# An antibody Fv against a PepSY domain from Elstera

A histidine, the only one in the sequence, sits in a patch of β-strands crowded with lysines, an arginine and several acidic side chains. That patch is the site of interest on our target, a PepSY domain-containing protein from Elstera, shown here as what may be a single domain.

Target: MLRFASAALALTLIAGGASAATLCKPAATPVSEDSVREMLTGKGYKDLKFGKDDGCMEAKGHNAAGKRVEIYIDPANGQIVKVKGE

Starting Fv: VH: QVQLQESGPGLVKPSETLSLTCTVSGGSISSDDWSWIRQPPGKGLEWIGYIYSSGTTKYNPSLKSRVTISVDTSKKQFSLKLSSVTAADTAVYYCARDDGKFPFDGLDIWGQGTMVTVSS VL: QSALTQPASVSGSPGQSITISCTGTSSDVGSLEYVSWYQQHPGKAPKFMIYDVSKRYSGVSNRFSGSKSGNTASLTISGLQAEDEADYYCSSFDDDDNGAFGGGTKLTVL

The predicted pose of the binder on its target:
């Protein structure tokens, strides 16, 4: 006599701080600001100031045309992942 | 801690040049962006212009033909010259810092302001 | 004429919340990507309060908050206190660094 007991799925809602996934993953050893500044300057960006946003390294400044830009850089590899204002 | 102080003549005759200096203490001048703002008595704030850490300047279009902003890094000073003044240029003049991490975000440190009256 | 429009005055009673609006009147400044708010008491320099639309500057009470919807930015002051009576200015820049202040709003605490 085999009876399948309906296993009540215990919903373990972990009430952790639910945040949306960030654009970038923080890096334990991020690329240097100096290396990113050199790369961005070589692309014609200027007036660069650096900070952090959305897990990314963020550079604010002007593009070659003089427009305000915000540039998001992956801190692990120094690649541009997003540009606002272009 | 960074502090800013405006200095210059409080009275300027019409048609002459208004000249102000902002002295920066407690920080570096070479890494930040700097601005001049004015406020006529009983009126609102008017942006005059910026000088960026690169040395590039940006001026309010309505004032551009009469404005020069410059920096002297060795003296930790930046200056405003406004030529051909009239009574409409009577105002409190402020110098301010745009913090060096995020240009365009705002003016986080202000001087106390200096009153400049244009009168014969 | 300012590219940013603010009401000339607003009023509230102690303990209430009030909102001060800042509406862009041009497409570039009207995007309000770089909105900041300043508080000015009589005879004093402006004080930096809010930047990047909604971020509080260091030492600013959490009673002050900023937001944006469309071409209108808002400064909200909760738990209104007598010391909040001041002039308030919004500011923004377009993508060519043409900056503007709003005309200012006088807040009266009744």
């Amino acid at each position: 006599m085999l009876r399948f007991a309906s296993a009540a799925l215990a919903l373990t809602l972990i009430a952790g701080g639910a945040s949306a996934a960030t654009l970038c993953k923080p890096a334990a050893t991020p690329v240097s600001e100096d290396s990113v500044r050199e790369m961005l300057t070589g692309k014609g960006y200027k007036d660069l100031k650096f900070g952090k946003d959305d897990g990314c390294m963020e550079a604010k400044g002007h593009n070659a045309a003089g427009k305000r830009v915000e540039i998001y850089i992956d801190p692990a590899n120094g690649q541009i992942v997003k540009v606002k204002g272009e | 801690q960074v502090q800013l102080q405006e200095s210059g003549p409080g009275l300027v005759k019409p048609s002459e040049t208004l000249s102000l200096t902002c002295t920066v203490s407690g920080g570096s001048i070479s890494s930040d962006d700097w601005s001049w703002i004015r406020q006529p008595p009983g009126k609102g704030l008017e942006w005059i212009g910026y000088i960026y850490s690169s040395g590039t300047t940006k001026y309010n279009p309505s004032l551009k033909s009469r404005v020069t902003i410059s920096v002297d890094t060795s003296k930790k000073q930046f200056s405003l010259k406004l030529s051909s003044v009239t009574a409409a240029d009577t105002a409190v003049y402020y110098c301010a810092r745009d913090d060096g991490k995020f240009p365009f975000d705002g003016l986080d440190i202000w001087g106390q302001g200096t009153m400049v009256t244009v009168s014969s | 004429q300012s590219a940013l429009t603010q009401p000339a005055s607003v009023s509230g009673s102690p303990g209430q919340s009030i909102t001060i609006s800042c509406t862009g009147t041009s497409s570039d400044v009207g995007s309000l990507e770089y909105v900041s708010w300043y508080q000015q008491h009589p005879g004093k320099a402006p004080k930096f309060m809010i930047y990047d639309v909604s971020k509080r500057y260091s030492g600013v009470s959490n009673r002050f908050s900023g937001s944006k919807s469309g071409n209108t930015a808002s400064l909200t002051i909760s738990g209104l206190q007598a010391e909040d009576e001041a002039d308030y200015y919004c500011s923004s820049f377009d993508d060519d660094d043409n900056g503007a202040f709003g005309g200012g709003t006088k807040l009266t605490v009744l």

Every structure and binding effect here is a computed estimate that only experiments could confirm. Numbering runs sequentially along each chain, without an antibody numbering scheme. Binder residues are marked VH or VL, and all others belong to the target. Each variant is made from, and compared with, the best design so far, which I call the template. The starting Fv has no reliable placement on the target.

## CDR-L3, CDR-H3 and CDR-H1

The first variant takes VL aspartate 95 to tyrosine in CDR-L3, where the old residue has no contacts we can trust. Predicted affinity is essentially unchanged, and the template stays. Trading a charge for a ring here leaves the placement just as uncertain.

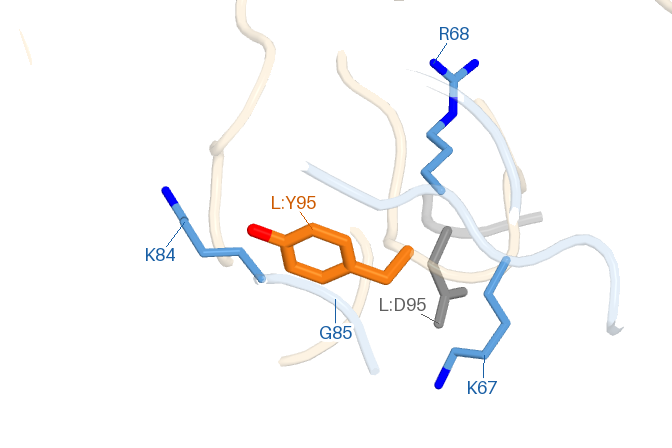
VL aspartate 95 to tyrosine, with the old side chain gray, the new one orange, and target Lys67, Arg68, Lys84 and Gly85 blue. Each close-up shows one of several predicted models, with close polar atoms joined by dashes; the description keeps to bonds found in a majority of the models.

In CDR-H3, we take VH aspartate 105 to valine, again with no known partner for the acid. The predicted effect is neutral, and the mutation is dropped. With the complex still unsettled, this says little about the position.

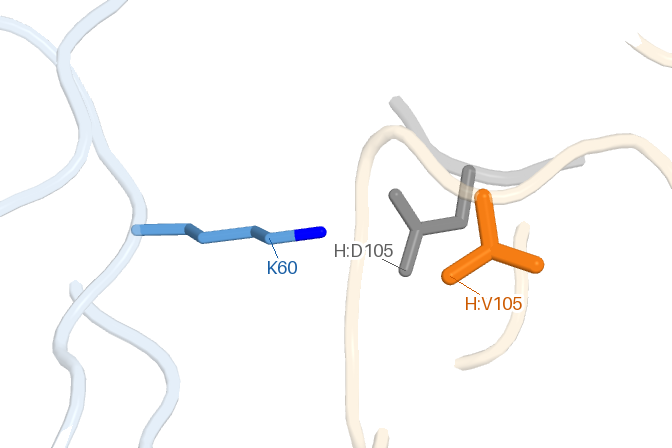
VH aspartate 105 to valine, with target Lys60.

VH aspartate 33 to glutamate lengthens a CDR-H1 acid that has no assignable contacts. The variant is expected to bind about as well as the template, which we keep. The extra reach brings no dependable binding mode.

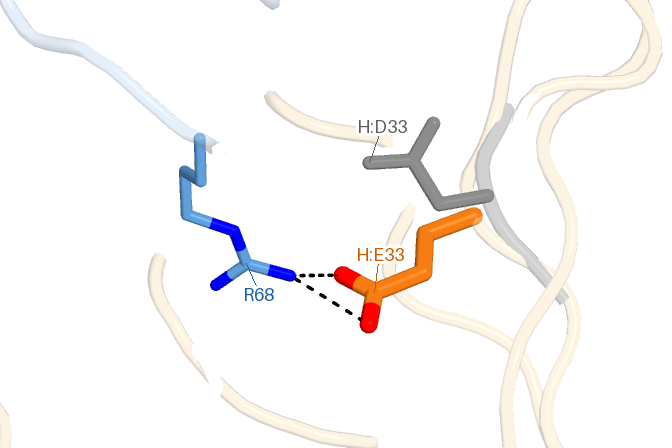
VH aspartate 33 to glutamate, with target Arg68 and the old binder laid onto the new pose.

VH phenylalanine 104 to methionine replaces a CDR-H3 ring, its partners likewise unknown, with a flexible chain. The change is computed to be neutral and is set aside. There is still no credible interface to interpret.

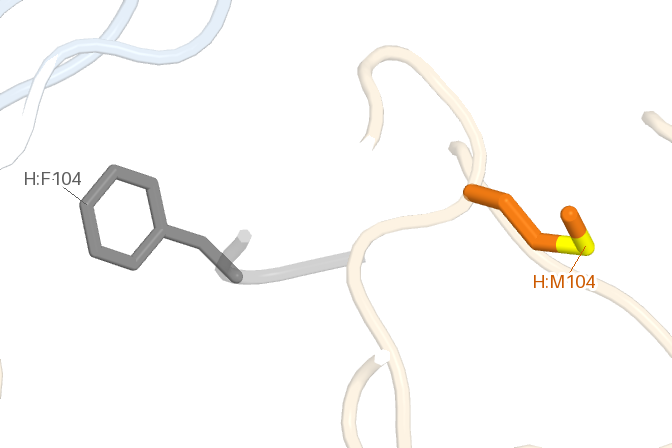
VH phenylalanine 104 to methionine, with the old binder laid onto the new pose and no target residue close enough to draw.

Back in CDR-L3, VL aspartate 97 to histidine removes another acid without established contacts. The predicted effect is negative, so the starting Fv remains the template. Losing negative charge could hurt against a lysine-rich surface, but neither design is placed well enough to show that.

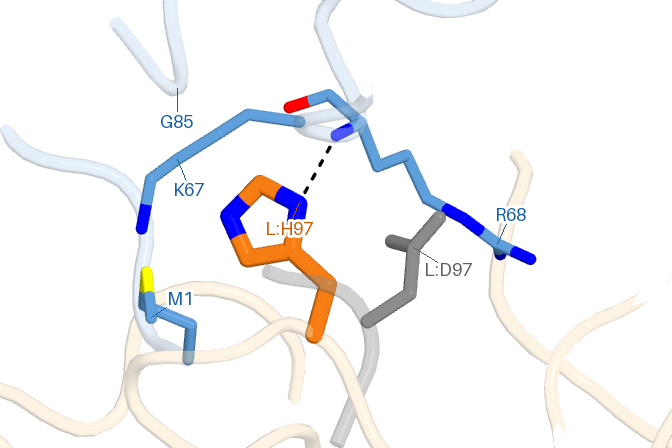
VL aspartate 97 to histidine, with target Met1, Lys67, Arg68 and Gly85 and the old binder laid onto the new pose.

## CDR-L1

The next mutation is VL tyrosine 34 to tryptophan, at a position with no defined contacts so far. This variant is expected to be a stronger binder and becomes the template. We now have an interpretable complex, in which the indole lies against Arg68, Val69, Glu70, Lys84 and Gly85 and hydrogen bonds to Glu70. A broad ring can cover the aliphatic stems of charged side chains while its NH serves a carboxylate, and that combination probably anchors the Fv.

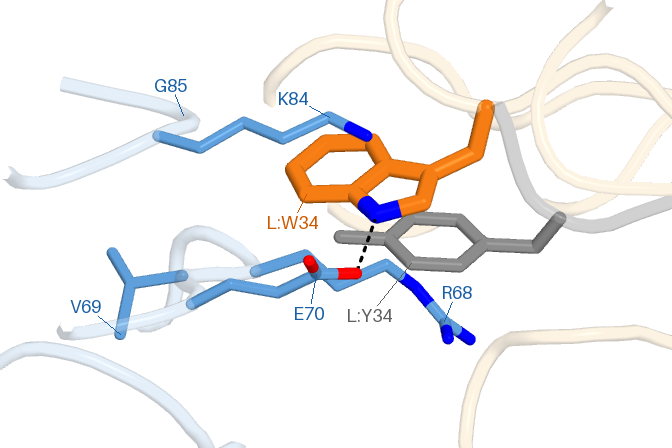
VL tyrosine 34 to tryptophan, with target Arg68, Val69, Glu70, Lys84 and Gly85.

VL tryptophan 34 to valine puts a small branched residue in place of the ring that spans this patch and bonds to Glu70. Predicted affinity is much lower, and we keep tryptophan. The placement becomes unreliable again, presumably because valine has neither the surface area nor the hydrogen-bond donor.

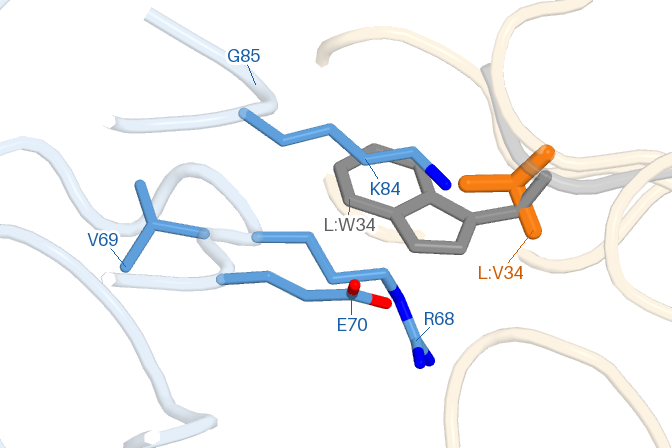
VL tryptophan 34 to valine, with target Arg68, Val69, Glu70, Lys84 and Gly85 and the variant laid onto the earlier design's pose.

VL tryptophan 34 to isoleucine replaces the same ring and its contacts with a slightly longer aliphatic group. The mutation is computed to be unfavorable, and the template stands. The Fv again lacks a settled position. Since tyrosine also falls short, neither hydrophobicity nor aromaticity alone seems enough, and the indole's size and NH probably matter.

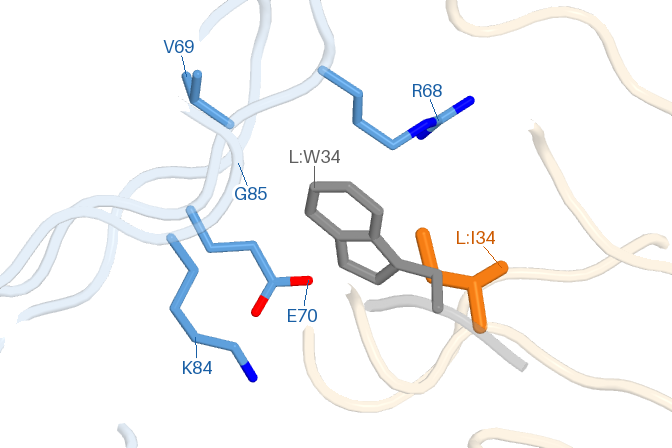
VL tryptophan 34 to isoleucine, with target Arg68, Val69, Glu70, Lys84 and Gly85.

## CDR-H3 around Lys60

With VL Trp34 in place, we take VH phenylalanine 104 to leucine. The old ring only grazes Lys60. Predicted affinity hardly moves, so the template is retained. VH Leu104 makes a backbone hydrogen bond to Lys60, VH Asp99 gains a salt bridge to that lysine, and VH Phe102 settles against Glu58 and Lys60. Meanwhile VH Ser53 loses its hydrogen bond to Lys49 and VH Pro103 stops resting on Lys60, so gains and losses may cancel.

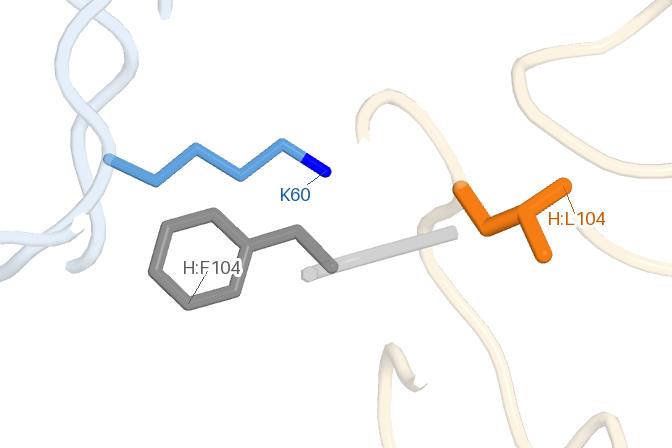
VH phenylalanine 104 to leucine, with target Lys60 and the old binder laid onto the new pose.

VH phenylalanine 104 to tyrosine adds a hydroxyl to that same ring at the edge of Lys60. The predicted effect is strongly positive, and this is the new template. VH Tyr104 makes the backbone bond to Lys60, VH Phe102 meets Glu58 and Lys60, and VL Asp95 gains a salt bridge to Lys67. VH Ser53 gives up Lys49, and VH Pro103 gives up both its packing and its backbone bond with Lys60.

Leucine produces much the same rearrangement without the benefit, so the new backbone bond cannot be the whole explanation. Tyrosine may seat the loops better, but the contacts do not reveal what its hydroxyl does.

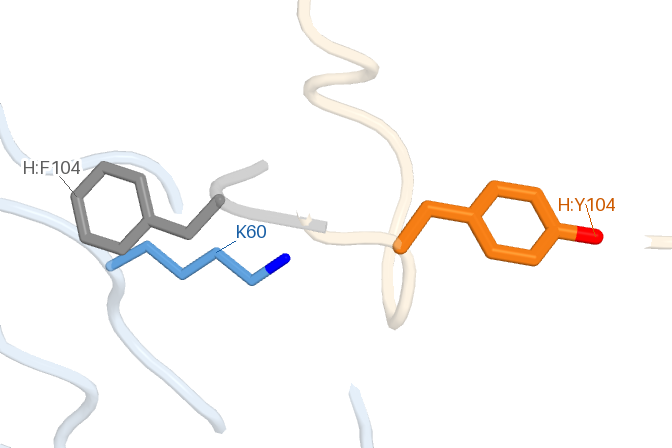
VH phenylalanine 104 to tyrosine, with target Lys60 and the old binder laid onto the new pose.

Next door, VH aspartate 105 to phenylalanine removes an acid that forms a salt bridge with Lys60 but also sits near the like-charged Glu70. This is expected to reduce affinity sharply, and aspartate stays. The ring leans on Lys60 and Arg68, while VH Phe102 loses Glu58 and, among other shifts, VL Asp52 comes close to Glu70. The salt bridge is probably worth more than the repulsion costs, and the added bulk may also disturb the fit. Valine's earlier neutrality here came before there was a defined interface to disrupt.

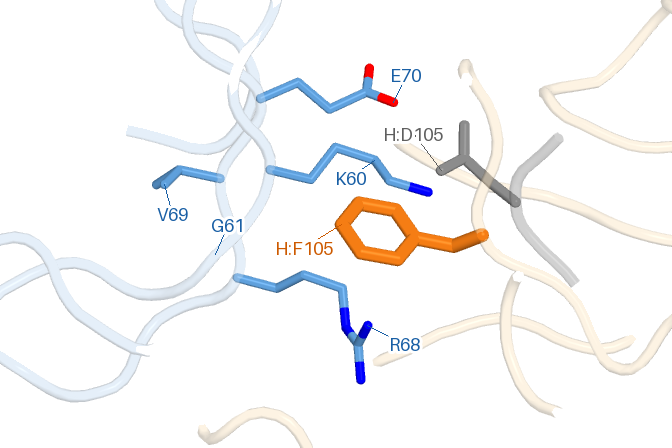
VH aspartate 105 to phenylalanine, with target Lys60, Gly61, Arg68, Val69 and Glu70.

## CDR-L3 and the tip of CDR-H3

VL aspartate 96 to phenylalanine changes a residue that merely brushes Gly66. The predicted effect is negligible, and the template is unchanged. The ring makes the same glancing contact, suggesting a peripheral position where neither charge nor bulk counts for much.

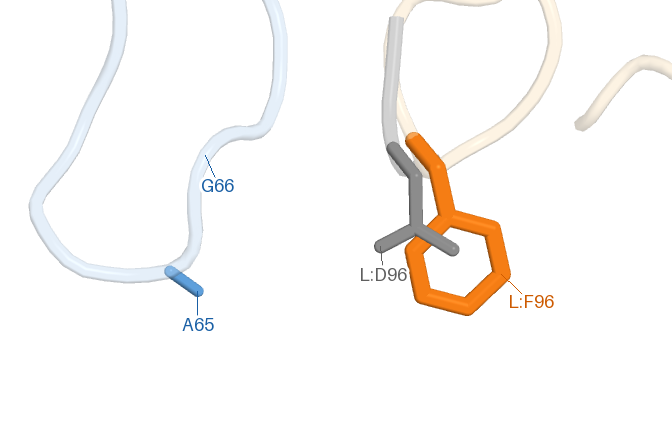
VL aspartate 96 to phenylalanine, with target Ala65 and Gly66.

VH phenylalanine 102 to leucine alters a side chain spread across Lys49, Phe50, Gly51, Glu58 and Lys60. The variant is expected to be a weaker binder and is not kept. Leucine holds on to Gly51, Glu58 and Lys60 but misses Lys49 and Phe50, and a new contact between VL Glu33 and Lys84 does not compensate. Glycine leaves an open spot on a strand, which a flat ring likely covers better.

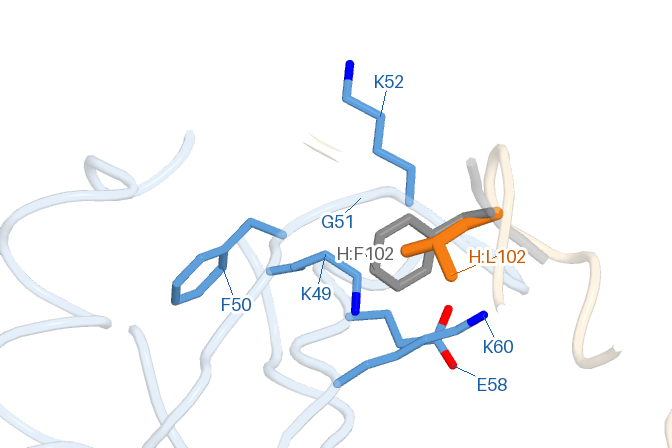
VH phenylalanine 102 to leucine, with target Lys49, Phe50, Gly51, Lys52, Glu58 and Lys60.

VL aspartate 97 to tyrosine replaces an acid that now nestles against His62 and Arg68, hydrogen bonding to the first and forming a salt bridge with the second. Predicted affinity is far lower, and we keep the acid. Tyrosine touches His62, Lys67 and Arg68 but makes neither polar interaction, and VL Asp95 loses its packing against Lys67. Together with the earlier histidine result, this suggests that the position needs a compact carboxylate.

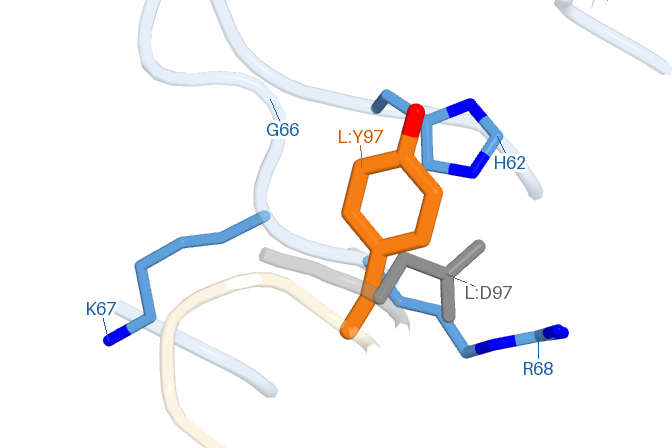
VL aspartate 97 to tyrosine, with target His62, Gly66, Lys67 and Arg68.

## CDR-H2 near Asp47 and His62

VH tyrosine 52 to histidine shrinks a ring that rests against His62. The mutation is computed to be unfavorable, leaving the template as it is. The imidazole touches both Asp47 and His62, and the surrounding contacts shuffle. VH Asp33 switches its salt bridge from Lys49 to Arg68, while VH Ser31 and VH Asp32 take up Lys49. VH Ser54 loses its packing with Asp47, and VL Trp34 loses Val69. Those losses may outweigh the gains, though no single contact explains the result.

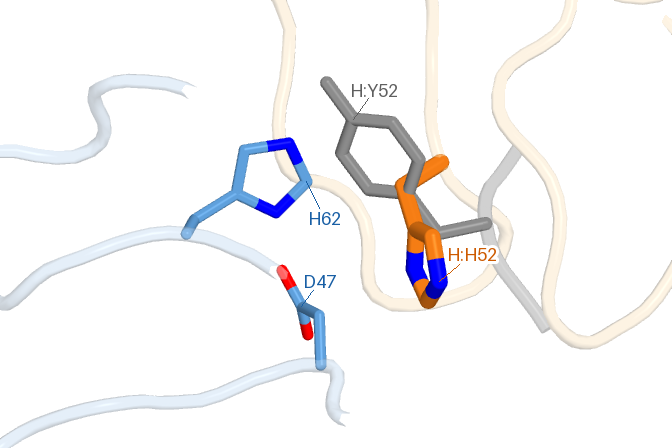
VH tyrosine 52 to histidine, with target Asp47 and His62.

VH tyrosine 52 to leucine replaces the same ring on His62 with an aliphatic side chain. This is expected to enhance affinity, and the variant becomes the template. Leucine lies against Asp47 instead, VH Tyr50 gains a hydrogen bond to His62, and VH Thr56 closes in on Asp47. Both tyrosine and histidine occupy the space beside His62, so leucine may help by vacating it for a better-suited neighbor.

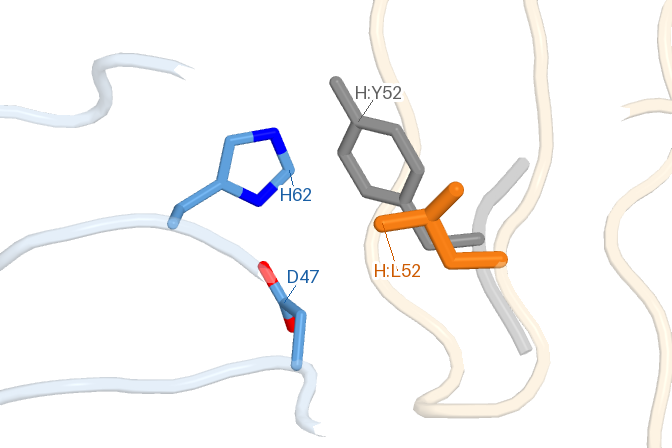
VH tyrosine 52 to leucine, with target Asp47 and His62.

VH threonine 56 to valine keeps the shape but removes the hydroxyl of a residue that touches and hydrogen bonds to Asp47. The variant is expected to bind about equally well and is not adopted. Valine makes only faint contact with Asp47, VH Ser54 loses its hold on that acid, and VH Asp33 no longer lies against Lys49. These contacts seem to contribute little overall, perhaps because water readily replaces them.

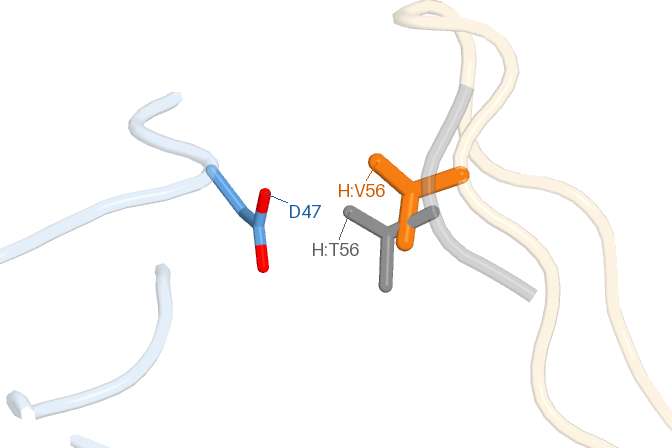
VH threonine 56 to valine, with target Asp47.

## CDR-L2 and Lys84

VL aspartate 52 to alanine truncates an acid that forms a salt bridge with Lys84. The predicted effect is strongly negative, and the aspartate is retained. Alanine finds no lasting partner. VL Leu32 and VL Glu33 gain contacts with Gly85 and Lys84, but across the interface VH Tyr50 swaps His62 for Arg68, and VH Asp33 and VH Ser54 lose packing. The salt bridge probably helps orient the whole Fv, as well as securing a lysine that VL Trp34 leans on.

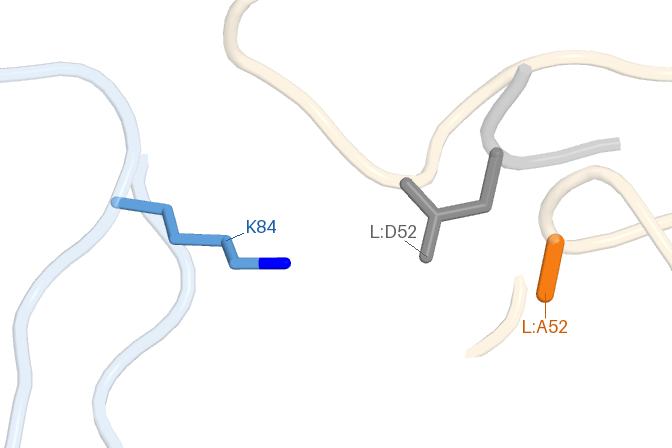
VL aspartate 52 to alanine, with target Lys84.

## The assembled interface

The best design carries VL tyrosine 34 to tryptophan, VH phenylalanine 104 to tyrosine and VH tyrosine 52 to leucine. Its predicted affinity is much higher than that of the starting Fv, although the modelled interface is only moderately certain.

Final Fv: VH: QVQLQESGPGLVKPSETLSLTCTVSGGSISSDDWSWIRQPPGKGLEWIGYILSSGTTKYNPSLKSRVTISVDTSKKQFSLKLSSVTAADTAVYYCARDDGKFPYDGLDIWGQGTMVTVSS VL: QSALTQPASVSGSPGQSITISCTGTSSDVGSLEWVSWYQQHPGKAPKFMIYDVSKRYSGVSNRFSGSKSGNTASLTISGLQAEDEADYYCSSFDDDDNGAFGGGTKLTVL

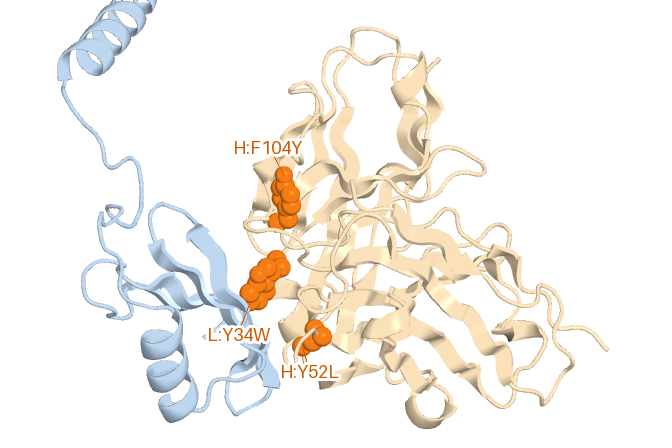
The whole final complex, with the target pale blue, the binder pale orange and the side chains that differ from the start as orange spheres.

The predictions favor broad aromatic rings laid across the target's strands: tryptophan at VL 34 over the patch around Glu70 and Lys84, and phenylalanine at VH 102 over Gly51 and its neighbors. Tyrosine is preferred at VH 104, for reasons the contacts leave open. At VH 52 they favor leucine beside Asp47, with VH Tyr50 bonding to His62.

Around those residues, they favor aspartates that meet the target's positive charges: VH 105 with Lys60, VL 97 with Arg68 and His62, and VL 52 with Lys84. VL 96 and VH 56 tolerate the substitutions tried. The changes to avoid, by these predictions, are replacing the rings at VL 34 or VH 102 with aliphatic groups, putting histidine at VH 52, and giving up those paired acids, even for an aromatic residue that still touches the target.